# Mutating a nanobody against a MafI family immunity protein

The target is a MafI family immunity protein from Actinomycetes, possibly a single domain of it.

Target sequence: MEPDYFMWVAAELRELASRLRGRLSDSAERLVEEYVSVNELGLALESLVDALAEAEQPVSADERATMLALANPMGLQDEVTRALAFCPLP

Starting nanobody, numbered sequentially along the chain: QVQLVETGGGLVQAGGSLRLSCAASGNIGIIPIMGWYRQAPGKQRELVAAISLSGVTFYADSVQGRFTISRDNAKNAVYLQMNSLTPEDTAVYFCNAVALDVDDENTVDDYWGQGTQVTVSS

Folding the sequences together gives this model.
């Protein structure tokens, strides 16, 4: 993954976390930001979707598509798909 | 399948402007990411700008402040306004879309346009 792409993924993950603020615990939000800040973008995405799945939080079709688009180049498609199976549509 | 068509390339003098357009057509699912890449002769293709469905934008350092990406979600179109062009911007510019498969909501694929030549003369 190109360095410039990492910067974009980081920005999108931060935007997603912001939109999900009421659906994530404070500790989950902090963990996602910690992973983003150290460029562990795969762990950030995994932590984000795992927190949503554990809480069975709703995730919109647009949000799912964005998460899958971020997951694909990191090889996380299956992990994200499995987590999102626990999340209802809003 | 999804087809991307670029327009707006051409020859321009240094300091000038061009606007690239790209529209997706075909059997289109949700498109979370659209963007522009470029490739100069003998160079690797590089990301120039990207924009997400929610509007988060990215710009390569070399174009920051000079280029503006935008998208029209209703038309599945993406645009690149290129100002203050220099000869170093000369390249083939490719439209890119990451789109959800209409038949498999768990799969995204990359789609690419044919490319449009931008040439900036000194």
């Amino acid at each position: 993954m190109e360095p410039d792409y990492f910067m974009w993924v980081a920005a999108e993950l931060r935007e997603l976390a912001s939109r999900l603020r009421g659906r994530l615990s404070d500790s989950a939000e902090r963990l996602v930001e910690e992973y983003v800040s150290v460029n562990e973008l795969g762990l950030a995405l995994e932590s984000l979707v795992d927190a949503l799945a554990e809480a069975e939080q709703p995730v919109s079709a647009d949000e799912r598509a964005t998460m899958l688009a971020l997951a694909n180049p990191m090889g996380l498609q299956d992990e994200v798909t499995r987590a999102l199976a626990f999340c209802p549509l809003p | 399948q999804v087809q991307l068509v670029e327009t707006g390339g051409g020859l321009v003098q240094a300091g000038g402007s061009l606007r690239l357009s790209c529209a997706a057509s075909g059997n289109i699912g949700i498109i979370p990411i659209m963007g522009w890449y470029r490739q100069a002769p003998g160079k690797q293709r590089e990301l120039v700008a990207a924009i997400s469905l929610s509007g988060v934008t990215f710009y390569a350092d070399s174009v920051q402040g000079r280029f503006t990406i935008s998208r029209d979600n209703a038309k599945n179109a993406v645009y690149l306004q290129m100002n203050s062009l220099t000869p170093e911007d000369t390249a083939v510019y490719f439209c890119n879309a990451v789109a959800l498969d209409v038949d498999d909501e768990n799969t995204v694929d990359d789609y690419w346009g044919q490319g449009t030549q931008v040439t900036v003369s000194s």

All structures and binding effects here are computed predictions, not experimental results.

## Pro32 to Asp

The nanobody's Pro32, in CDR1, rests against target Ala65, Thr66 and Ala69. With Asp there, the mutant is expected to be a weaker binder. Asp keeps those neighbors and hydrogen-bonds to Thr66, but that probably cannot repay the cost of burying a charge against alanines.

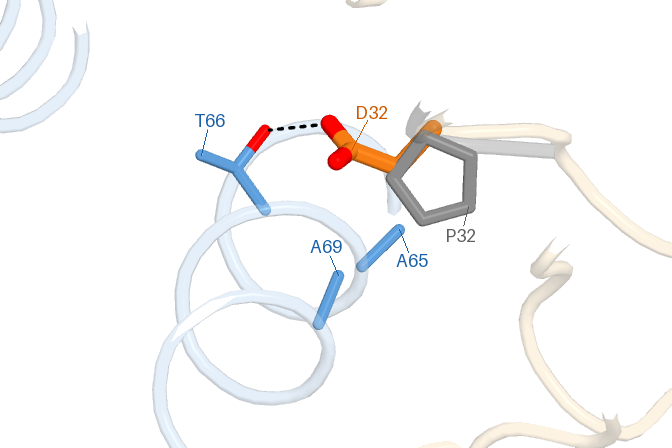
Pro32 to Asp beside Ala65, Thr66 and Ala69, with the old side chain gray, the new one orange and target residues blue. Dashes in these pictures mark polar contacts in a single prediction; the text goes by what most predictions agree on, which may be fewer bonds.

## Thr107 to Asn

Thr107, in CDR3, only grazes target Gln77. The predicted effect is neutral, and the starting design remains the running best. Asn forms a hydrogen bond to Gln77, perhaps just replacing one with water.

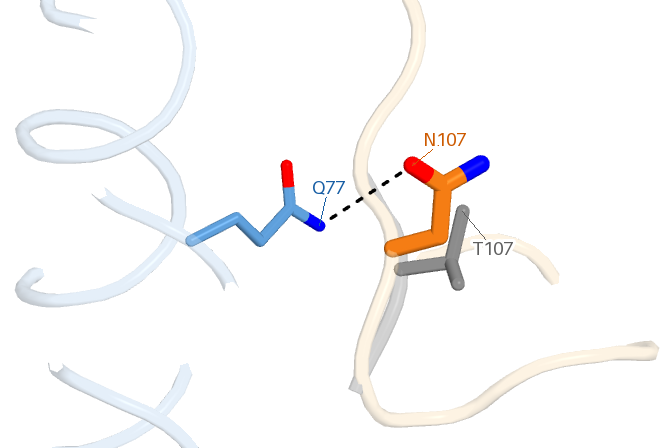
Thr107 to Asn near target Gln77.

## Leu53 to Phe

Leu53, in CDR2, lies against target Asp62. This mutation is expected to hurt badly. Phe still meets Asp62, but the binder's Pro32 loses target Thr66 and its Ser52 loses target Trp8. The rigid ring may fit poorly and displace its neighbors.

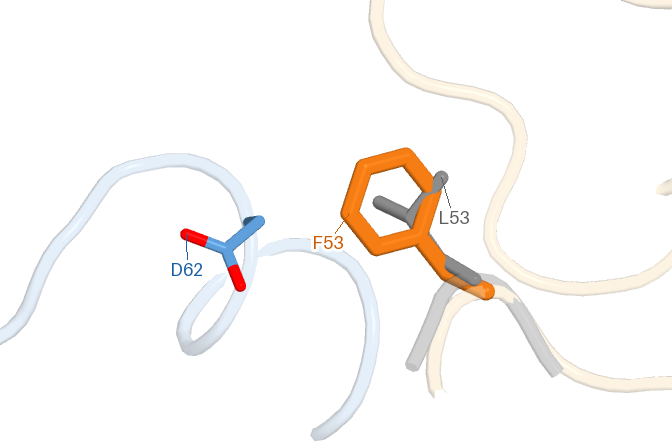
Leu53 to Phe beside target Asp62.

## Val56 to Ile, Thr57 to Ile and Leu100 to Val

In CDR2, Val56 contacts target Ala11, Glu12 and Glu15, while Thr57 skims Trp8. Leu100, in CDR3, scarcely reaches target Ala65 and Leu68. The mutant is expected to be a stronger binder and becomes the running best.

Ile56 adds packing and a backbone hydrogen bond to Trp8, Ile57 stays peripheral, and Val100 settles onto Ala65. These gains plausibly outweigh some lost packing elsewhere and the approach of framework Asp61 to target Asp4, though no single mutation can take the credit.

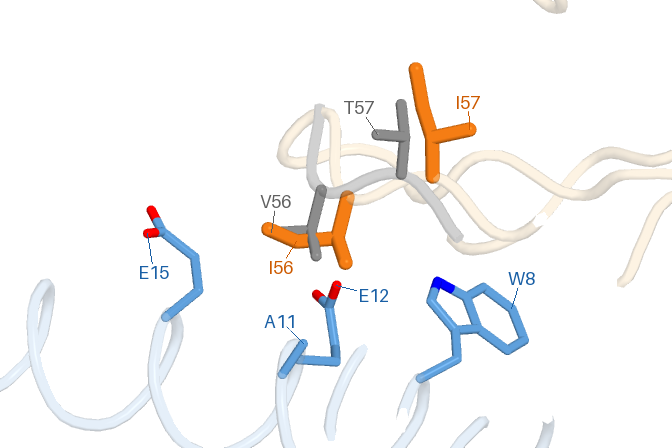
Val56 to Ile and Thr57 to Ile, with target Trp8, Ala11, Glu12 and Glu15.

## Ile57 to Thr

This reverts Ile57, which just brushes target Trp8. Predicted binding is essentially unchanged, so the running best keeps Ile. Thr is equally peripheral, suggesting that the previous gain came from position 56, position 100 or both.

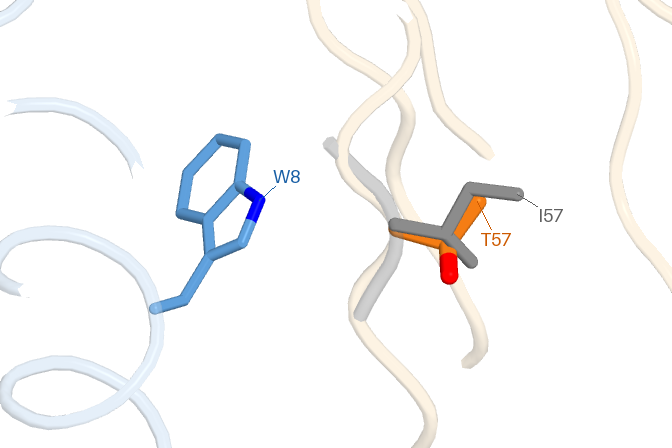
Ile57 to Thr near target Trp8.

## Ile33 to Val, Leu53 to Tyr and Ser54 to Thr

The binder's Ile33 spans target Trp8 and Ala69, Leu53 touches Asp62, and Ser54 hydrogen-bonds to Glu12. By the model, this mutant is far less likely to bind. No reliable complex emerges, so there are no new contacts to read. Shortening Ile33 could leave a gap and Tyr53 could crowd the interface, but these effects cannot be separated.

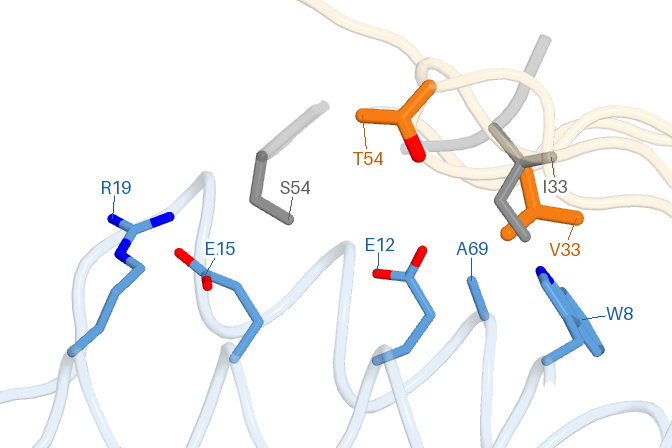
Ile33 to Val and Ser54 to Thr, with target Trp8, Glu12, Glu15, Arg19 and Ala69.

## Ile30 to Lys, Phe58 to Glu and Val108 to Leu

Ile30, in CDR1, covers target Ala61 and Ala65. Phe58, in CDR2, meets target Asp4 and Trp8, and Val108, in CDR3, sits on Leu68, Ala69 and Asn72. The predicted effect is negative.

Lys30 gains a salt bridge to Asp62 and Leu108 keeps the same partners. Glu58, however, gives up Trp8 and puts an acid beside Asp4, making it a plausible but unproven cause.

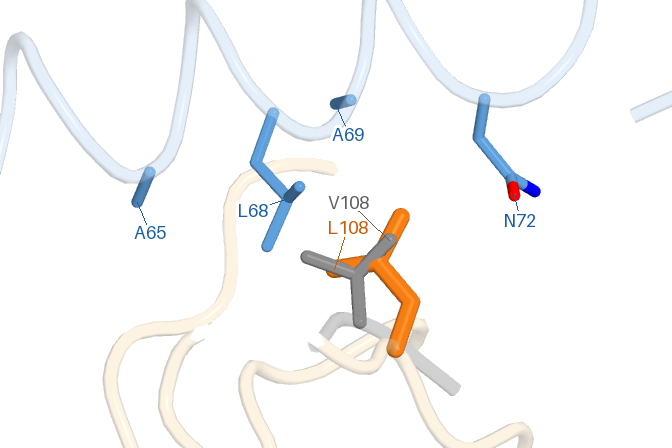
Val108 to Leu, with target Ala65, Leu68, Ala69 and Asn72.

## Pro32 to Ala

In the running best, Pro32 touches target Ala65 and Ala69. The mutation is expected to help, and it is carried forward. Ala32 touches only Ala65, while the binder's Phe58 picks up target Tyr5. A small, uncharged residue may let the loop seat better without the burial cost suspected for Asp.

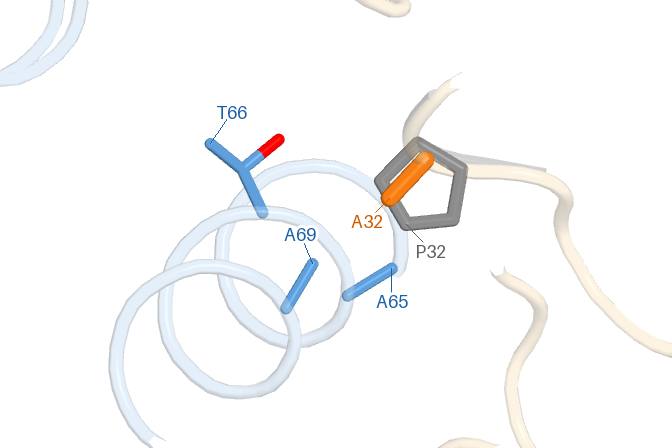
Pro32 to Ala, with target Ala65, Thr66 and Ala69.

## Leu53 to Tyr

Leu53 still leans on target Asp62. A weaker binder is expected with Tyr. The ring keeps that contact and, as with Phe, the binder's Ile30 also comes against Asp62. Both results suggest that aromatic bulk fits poorly here.

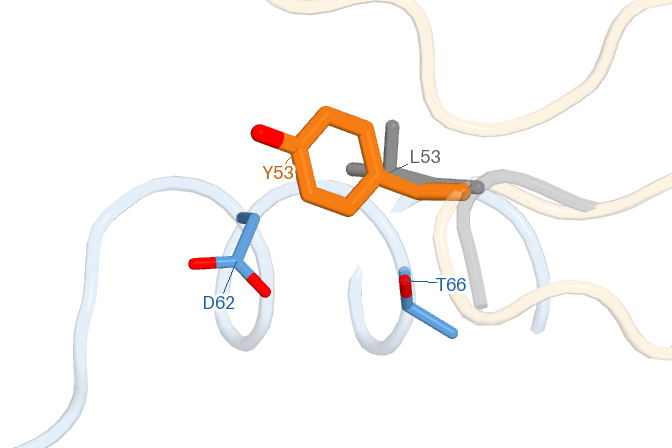
Leu53 to Tyr, with target Asp62 and Thr66.

## Ala50 to Phe, Leu53 to Lys and Phe58 to Ile

All three are in CDR2: Ala50 touches target Trp8, Leu53 touches Asp62, and Phe58 covers Asp4, Tyr5 and Trp8. The mutant is less likely to bind, by the model.

Phe50 stays on Trp8, Lys53 meets Asp62 without a salt bridge, and Ile58 trades Tyr5 for Met7. The binder's Ile56 also loses its hydrogen bond to Trp8, and Ile33 leaves Ala69, so the packing around the tryptophan seems disturbed.

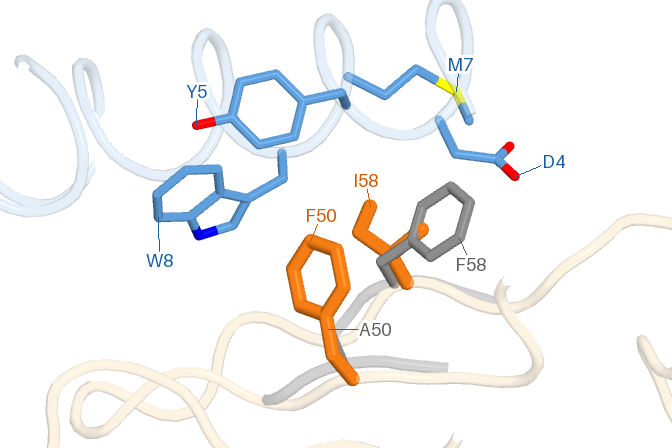
Phe58 to Ile and Ala50 to Phe, with target Asp4, Tyr5, Met7 and Trp8.

## Glu105 to Gly

Glu105, in CDR3, makes only glancing contact with target Leu68. The change is expected to hurt. Gly has no lasting contact, and the loop rearranges, gaining contacts with target Leu68 and Ala65 while its Val108 loses Ala69. The contacts do not clearly explain the result, though glycine may make the loop too flexible.

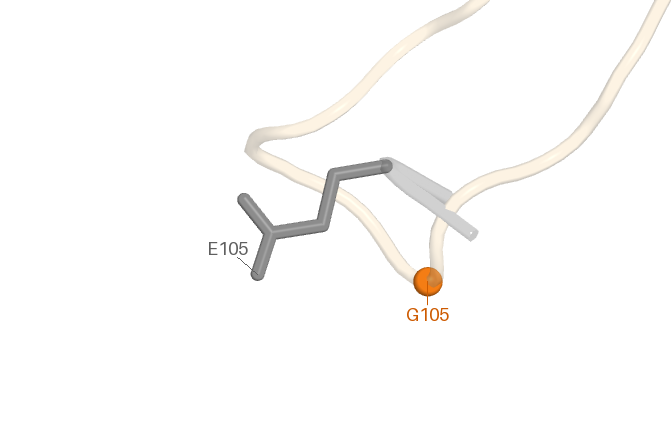
Glu105 to Gly, with no target residue close enough to draw.

## Ile56 to Tyr, Asn106 to Gln and Val108 to Ala

Ile56 lies against target Trp8, Glu12 and Glu15, with its backbone bonded to Trp8. Asn106 touches target Thr81 and makes a backbone hydrogen bond to Gln77, while Val108 covers Leu68, Ala69 and Asn72. The predicted effect is strongly negative, and the model cannot place the mutant with confidence. Crowding at 56 or lost nonpolar packing at 108 could each contribute.

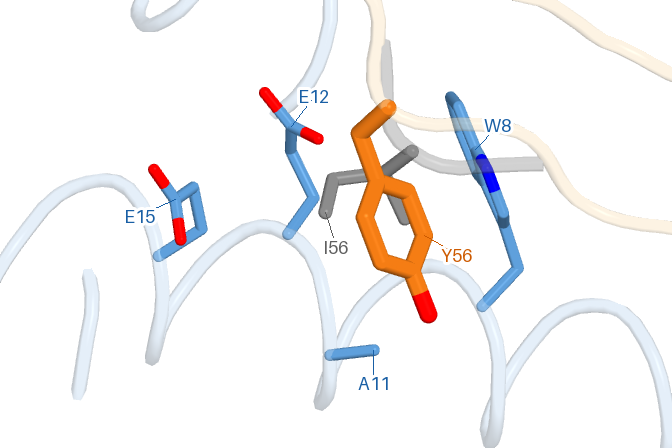
Ile56 to Tyr, with target Trp8, Ala11, Glu12 and Glu15.

## Ala50 to Phe

Ala50, which touches target Trp8, now changes alone. The mutant is about as likely to bind, by the model, and Ala stays. Phe50 reaches both Trp8 and Tyr5, but the binder's Phe58 loses Tyr5, apparently an even trade. The earlier triple mutant's loss therefore probably involved Lys53 or Ile58.

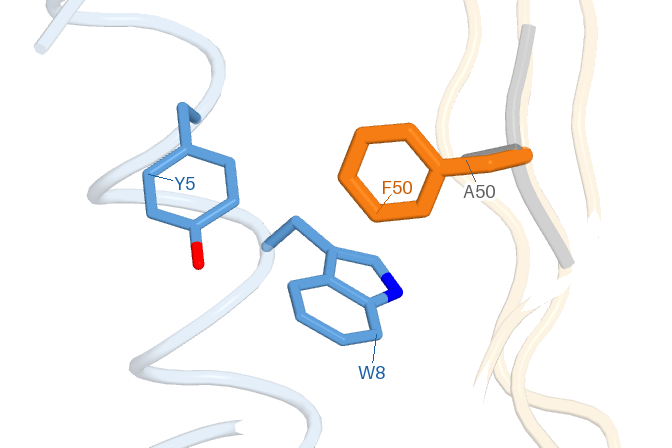
Ala50 to Phe, with target Tyr5 and Trp8.

## Ile30 to Met

Ile30 rests on target Ala61 and Ala65. With Met, the binder is expected to be weaker. Met keeps both contacts and extends to Asp62, as Lys did. A compact, branched side chain may suit this shallow patch better than a long, flexible one.

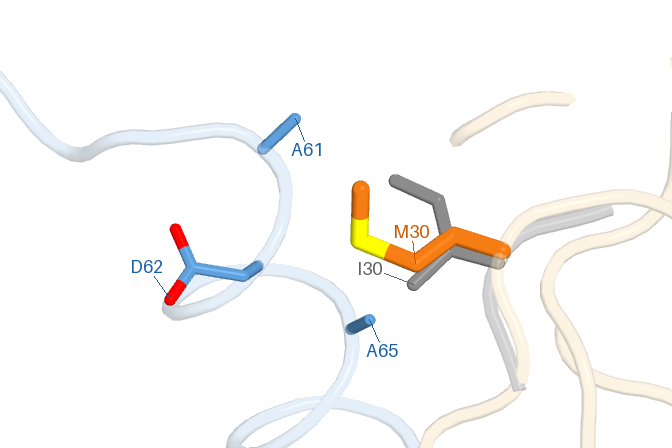
Ile30 to Met, with target Ala61, Asp62 and Ala65.

## Ser52 to Glu, Leu53 to Lys and Asn106 to Arg

Ser52, in CDR2, hydrogen-bonds to target Glu12. Leu53 touches target Asp62, and Asn106 contacts Gln77 and Thr81. Together the mutations are expected to hurt severely, and no dependable binding mode is found. Glu52 would probably repel Glu12, although the other mutations may share the blame.

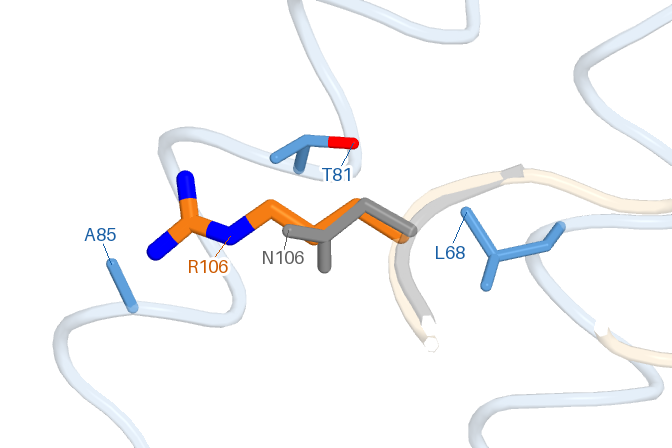
Asn106 to Arg, laid onto the earlier design's pose, with target Leu68, Thr81 and Ala85.

## Ser52 to Arg

Here Ser52, with its hydrogen bond to target Glu12, changes alone. The predicted effect is positive, making this the running best. Arg52 packs against Trp8 and Glu12, taking over contacts from the binder's Ile56. Its long, positive side chain plausibly suits an aromatic ring beside an acid, although no salt bridge appears.

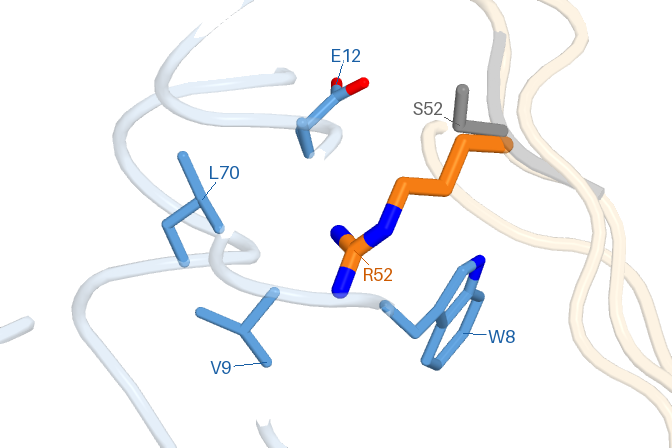
Ser52 to Arg, with target Trp8, Val9, Glu12 and Leu70.

## What the predictions favor

The best design overall carries Ala32, Arg52, Ile56, Ile57 and Val100. Its interface is modelled with confidence, and it is expected to be a much stronger binder than the start.

Final sequence: QVQLVETGGGLVQAGGSLRLSCAASGNIGIIAIMGWYRQAPGKQRELVAAIRLSGIIFYADSVQGRFTISRDNAKNAVYLQMNSLTPEDTAVYFCNAVAVDVDDENTVDDYWGQGTQVTVSS

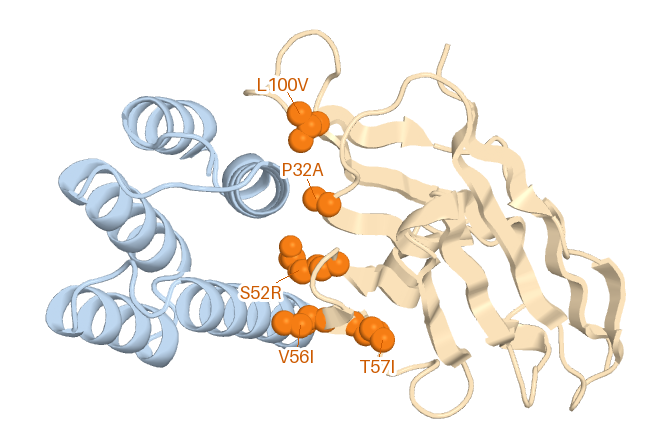
The final complex, with the target pale blue, the binder pale orange and side chains that differ from the start as orange spheres.

The predictions favor surrounding target Trp8 with the binder's Ile33, Ala50, Arg52, Ile56 and Phe58. Near target Glu12, they favor a long, positive side chain at 52, with Ser54 retained as a hydrogen-bond partner. The target's helical face from Ala61 to Asn72 suits compact, nonpolar residues: the binder's Ile30, Ala32, Leu53, Val100 and Val108. Binder positions 50, 57 and 107 tolerate the changes tried.

Avoid Asp at 32, aromatics at 53, Met at 30 and Gly at 105. Acids at 52 and 58, facing target Glu12 and Asp4, also look unfavorable, though they were tried only in combinations. An added hydrogen bond or salt bridge does not by itself ensure better predicted binding; fit appears to matter more.